Q: The target is the GM2 ganglioside activator-like protein of Branchiostoma.

Target sequence: MSTALKILALFLVAAAAAPPPTLEFNDINQLIKALEMPGVFMNDKFNEKPLKVRMSKWHVTDCGMPSDPVKINGTLMPDPLNINDEITGSFNVTPMVMVSSPLKTEVTIMKKVGSGMVKIPCISNLGSCSYDDLCSLIPLQPGDPCPSPLSDYNIPCTCPFKMGSYVLPPQSFYLPSGILPSWLVTGEYHGKAMLSSNGKALACRELTMSVVSS

Starting binder: MKSRKEFFKIVIETLKEAEKGEESYIYEDDEVYFFAIGDFAFFLFENGSFILQFKGLVLEKDDKGIKAYVYDNNLEDLKKLREVIEKIFKKYKE

The predicted pose of the binder on its target:
């Protein structure tokens, strides 16, 4: 029942997105000929007031169990997300157990390419990466001051993370220039993050979002 | 006929020429060979099918043919894509 409903919801979201204009060719030679005379790619069908390629709206689901002890919620705006412009984000993280090393984290990033989804491989901590202990990647030592805005709202930035409710209200920021390679940026993404420690599940979240660069 | 690795090498060389000075990204496993540089990303699958992405243009080739998905385009981008494709497949035939 719930699996079928999740599948239906995914189909409804995908059905709401109009596919891009598509051309078909029998072989490479036919493609090259079309590219030499690019009117096929630029005809009135493609050059009318642009079809907004309708990307999936920002959407987060809980892929974990109700008994998972770490609750995570958050928002990102605008939708679609424009990485060259101001981003506004918020989160509410509620660990019901102490979260400490090892904090295993598994991230899968899929990008819609053509008719399907392609897994973005892990390259220099970009893409679908797994971490045996996310705590060891924090560049701060226990006792170091947390950077603003985390410190302004008493949000911890080093392991272990005590039980509590950690709320970051809406904060606006810009991403550093060049943080993401240009081949990755614009598109529709589906992400999944699974957190666990010593074989015990802590949280699972799935995210569908659209990103633009303008 | 060139092997999958030989084809991948040709694609890497061609994309590096087209995107001189840009940072490149490479990944290989049993399922996929991946290379990206500048505005190009290339996925070569174990069955020989591939995806080439360039900005708003996506080419998907399998044993049935080629699909070009046009999310966005302009004459300059189409020309650059043509030049890359021509060069890749000219080298492939050599």

A: All structures and effects here are model predictions, untested by experiment.

Q: One variant changes binder Ile26, which grazes target Ile123, to Pro, and Gln53, which hydrogen-bonds to target Lys111 and Trp183's backbone, to Arg. Where does it stand against the parent, the best design so far?

A: Far behind, with no reliable predicted pose. Proline may disrupt its strand, or arginine may repel Lys111.

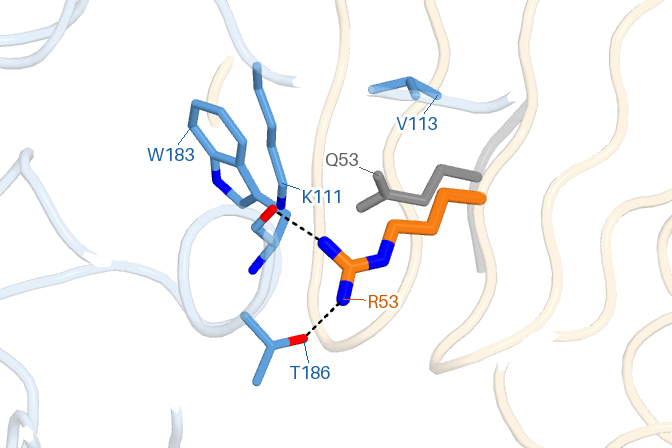
Gln53 to Arg near target Lys111 and Trp183, with the old side chain gray, the new orange and target residues blue. Dashes in these pictures mark polar contacts in a single prediction; only those that persist from model to model count as bonds in the text.

Q: Should Ile66 to Met with Tyr71 to Trp go into affinity maturation? Ile66 contacts target Phe25, Asp27, Ile28 and Leu31; Tyr71 meets target Pro20, Val53 and Gly114.

A: No; predicted binding falls sharply, and the pose is uncertain. Either replacement may fit poorly.

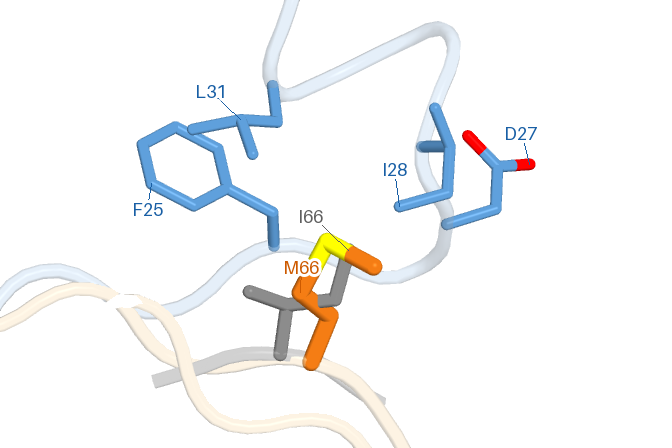
Ile66 to Met, overlaid on the parent's pose, near target Phe25 and Ile28.

Q: Does Tyr71 to Phe with Lys93 to Phe gain or lose affinity? Tyr71 hydrogen-bonds to target Gly114's backbone; Lys93 brushes target Asn29.

A: It loses much predicted affinity and has no dependable pose. Removing tyrosine's hydroxyl may matter, but neither edit is isolated.

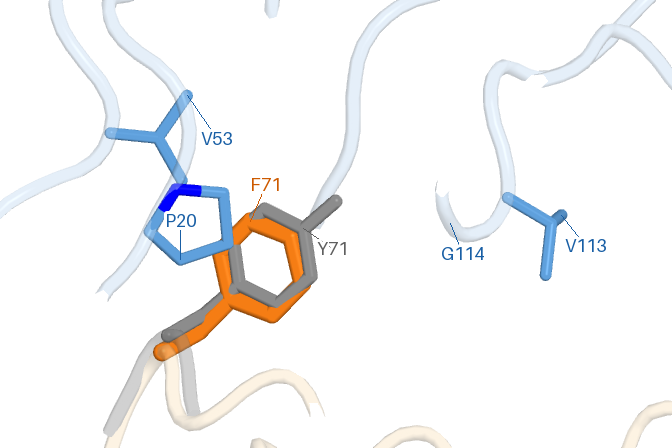
Tyr71 to Phe near target Pro20, Val53 and Gly114.

Q: Where does Phe34 to Arg with Lys67 to Arg stand? Phe34 rests against target Pro121, Ile123 and Trp183, and Lys67 against target Glu24.

A: Far behind in the predictions, without convincing docking. A charge in that hydrophobic patch is a plausible cause.

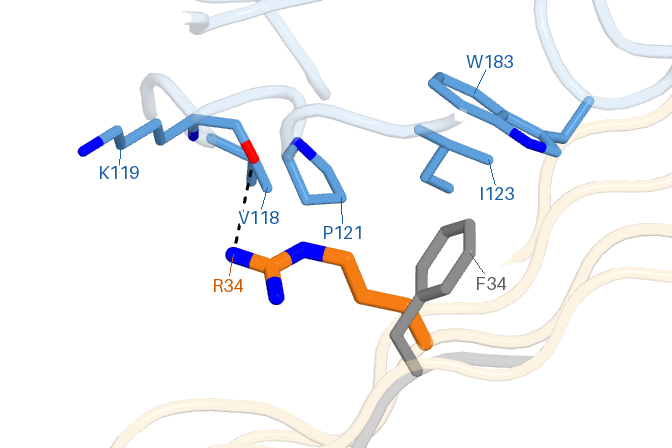
Phe34 to Arg near target Pro121, Ile123 and Trp183.

Q: Should Phe43 to Trp with Lys67 to His go forward? The old residues touch target Val118 and Glu24, respectively.

A: Yes; predicted binding improves, making this the parent. Trp43 adds target Val113 and a hydrogen bond to Lys119's backbone, which phenylalanine's ring cannot donate. His67 hydrogen-bonds to Glu24. Either could help.

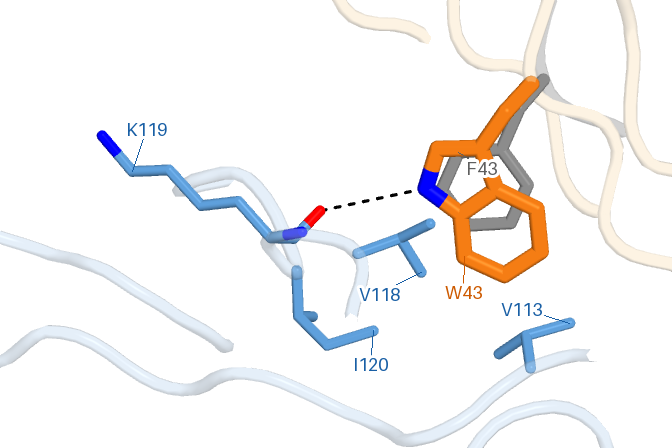
Phe43 to Trp near target Val113, Val118 and Lys119.

Q: Does Phe34 to Val with Ile66 to Met gain or lose affinity? Phe34 adjoins target Trp183, while Ile66 pairs backbones with target Phe25.

A: It loses heavily in the predictions, leaving the pose unresolved. Valine may underfill its site, and methionine lacks isoleucine's strand-favoring branch.

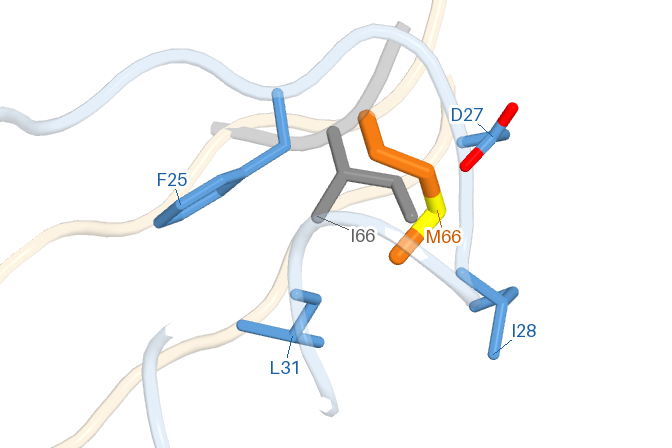
Ile66 to Met, overlaid on the parent's pose, beside target Phe25 and Asp27.

Q: Where does Tyr69 to Asn stand? The tyrosine lies against target Pro20, Thr22, Gly114 and Ser115.

A: Far behind, as modelled. Asn69 retains only Thr22, through a hydrogen bond, which apparently cannot replace the ring's broad packing.

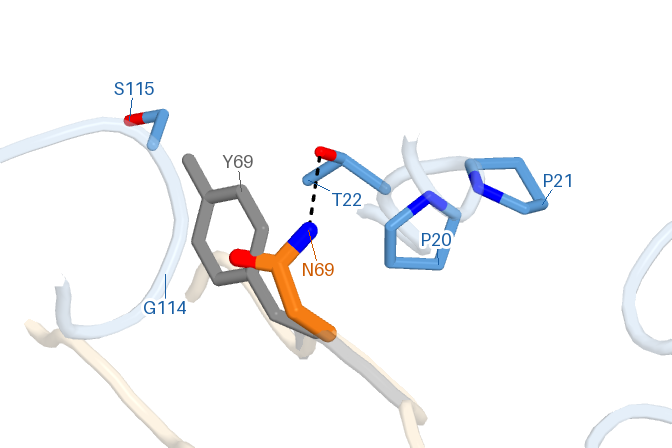
Tyr69 to Asn near target Pro20, Thr22, Gly114 and Ser115.

Q: Should Phe34 to Trp, at the patch of target Pro121, Ile123 and Trp183, go forward?

A: No; it seems to undermine binding severely. Trp34 loses Trp183, and binder Tyr25 loses target Leu126, Pro181 and Trp183. The bigger ring probably upsets their shared packing.

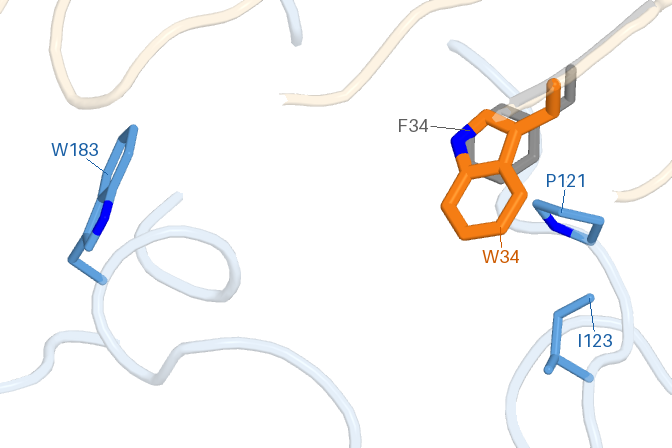
Phe34 to Trp near target Pro121, Ile123 and Trp183.

Q: Does Tyr25 to Trp with Phe34 to Tyr gain or lose affinity? Both old rings touch target Ile123 and Trp183; Tyr25 also reaches target Leu126 and Pro181.

A: It loses much predicted affinity. Neither new ring contacts Trp183, and Leu126 is lost too, suggesting little tolerance for extra bulk.

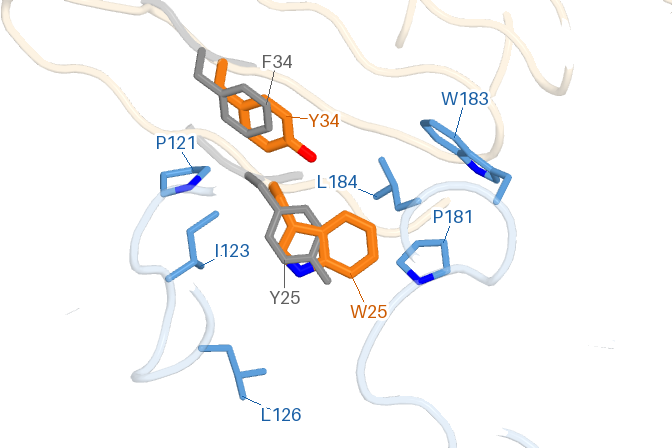
Tyr25 to Trp and Phe34 to Tyr near target Ile123, Pro181 and Trp183.

Q: Where does Tyr69 to Phe stand, given the tyrosine's contacts with target Pro20, Thr22, Gly114 and Ser115?

A: Ahead in the predictions, so it becomes the parent. Phe69 keeps those partners, suggesting the ring matters more than the hydroxyl, though the contacts don't explain the gain.

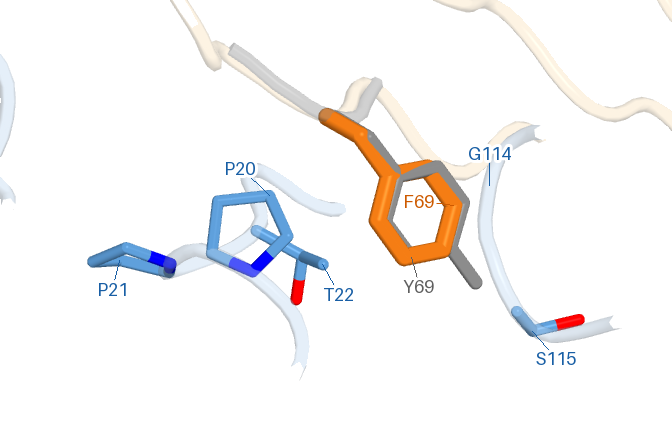
Tyr69 to Phe near target Pro20, Thr22, Gly114 and Ser115.

Q: Should Trp43 to Tyr with Ala68 to Glu go forward? Trp43 touches target Val113, Val118 and Lys119; Ala68 pairs backbones with target Leu23.

A: No; predicted binding drops steeply, with no trustworthy pose. Tyrosine may miss tryptophan's hydrogen bond, or glutamate may bury a charge among hydrophobic residues.

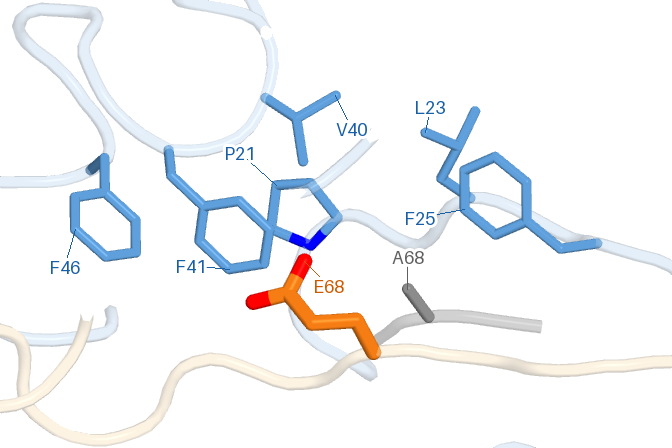
Ala68 to Glu near target Leu23, Phe25 and Phe41.

Q: Does Lys93 to Arg, where lysine only skims target Asn29, gain or lose affinity?

A: Neither; predicted affinity is roughly conserved, and the parent stays. Arg93 hydrogen-bonds to Asn29, but a bond at the interface's edge may add little.

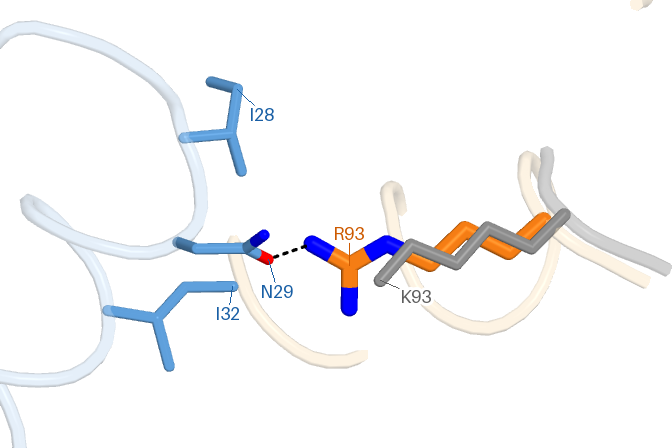
Lys93 to Arg near target Ile28, Asn29 and Ile32.

Q: Where does Phe35 to Val with Val70 to Phe stand? Binder Phe35 has no lasting target contact; Val70 touches target Phe41.

A: Ahead, as modelled, and it becomes the parent. Phe70 spans target Leu35 and Phe41, while binder Asp72 and Asn73 gain hydrogen bonds to target Asn47. Fuller hydrophobic packing may help, though Val35, still without steady contact, could contribute indirectly.

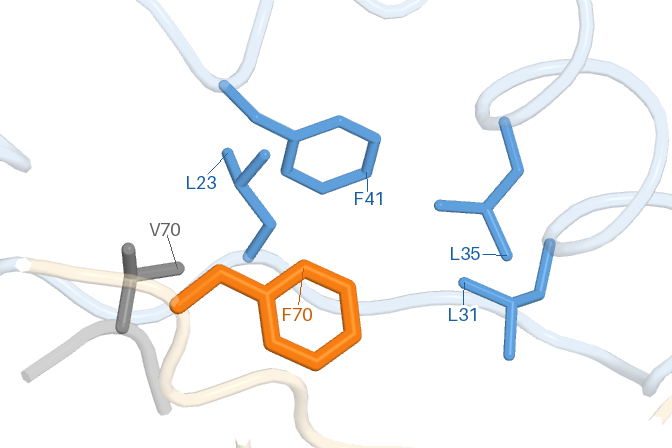
Val70 to Phe near target Leu35 and Phe41.

Q: Should His67 to Arg with Phe69 to Ile go forward? His67 hydrogen-bonds to target Glu24; Phe69 covers target Thr22, Gly114 and Ser115.

A: No; it seems to weaken binding. Arg67 touches Glu24 without that bond, Ile69 trades Ser115 for target Pro20, and backbone bonds to target Asn47 disappear. Either edit could be responsible.

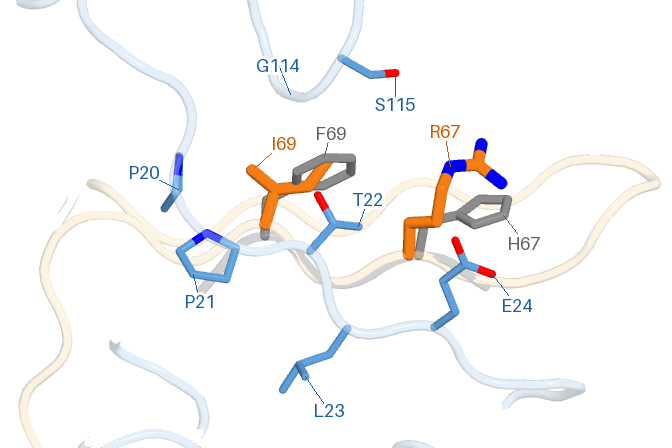
His67 to Arg and Phe69 to Ile near target Thr22, Glu24 and Gly114.

Q: Does Ile66 to Val gain or lose affinity? The isoleucine contacts target Phe25, Asp27 and Ile28.

A: It loses predicted affinity. Val66 keeps those partners and adds target Leu31, while binder Asp72 loses its bond to target Asn47. The contacts offer no clear explanation; valine may fill the site less snugly.

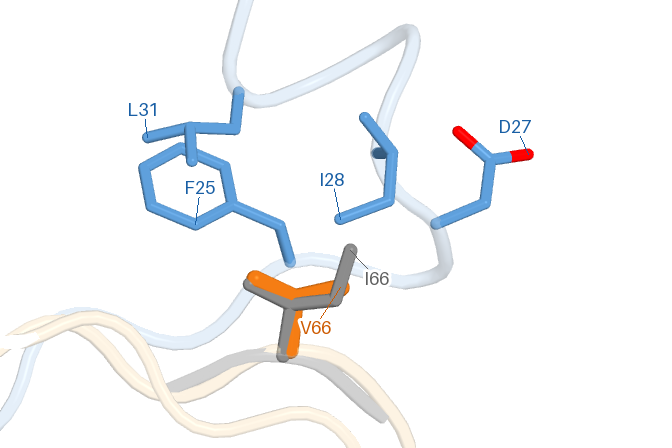
Ile66 to Val near target Phe25, Ile28 and Leu31.

Q: Where does Tyr27 to Val with Ile85 to Thr stand? Tyr27 leans on target Pro121 and Ile123, and Ile85 on target Ile32.

A: Far behind in the predictions. Val27 loses Ile123, Thr85 only grazes Ile32, and binder Tyr25 loses target Leu126, Pro181 and Trp183. Both edits shrink the packing surface, which probably costs binding.

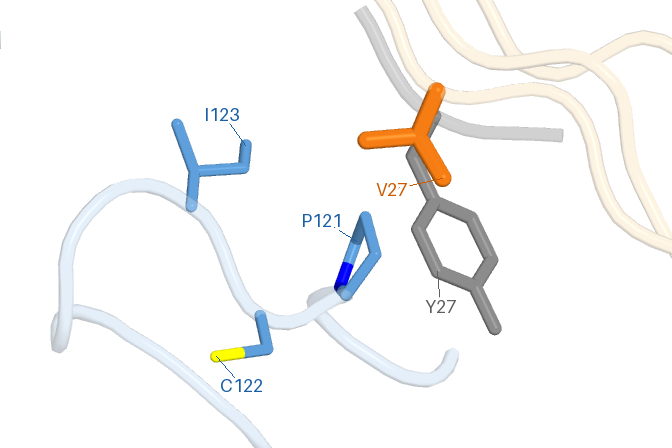
Tyr27 to Val near target Pro121 and Ile123.

Q: Which design is best overall?

A: The one carrying Phe35 to Val, Phe43 to Trp, Lys67 to His, Tyr69 to Phe and Val70 to Phe. Its predicted binding is far better than the start's, with a confidently modelled interface.

Its sequence: MKSRKEFFKIVIETLKEAEKGEESYIYEDDEVYFVAIGDFAFWLFENGSFILQFKGLVLEKDDKGIHAFFYDNNLEDLKKLREVIEKIFKKYKE

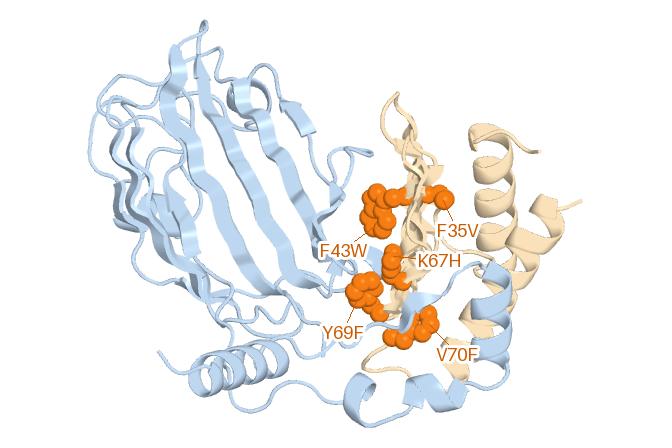
The final complex, target pale blue and binder pale orange, with changed side chains as orange spheres.

Q: What does this target want from a binder?

A: The predictions favor closely fitted aromatics: binder Tyr25, Tyr27 and Phe34 on the target patch around Ile123 and Trp183, and Phe69 over target Thr22, Gly114 and Ser115. Binder Ile66 and Ala68 pair backbones with the target's strand, and Ile85 supplies hydrophobic contact with target Ile32.

They also favor binder Trp43 reaching target Lys119's backbone, His67 hydrogen-bonding to target Glu24, and Phe70 against target Leu35 and Phe41, though each arrived alongside another edit.

They argue against enlarging binder Phe34, shortening Ile66 or putting a small polar residue at 69 and, less certainly, against placing charges in hydrophobic patches.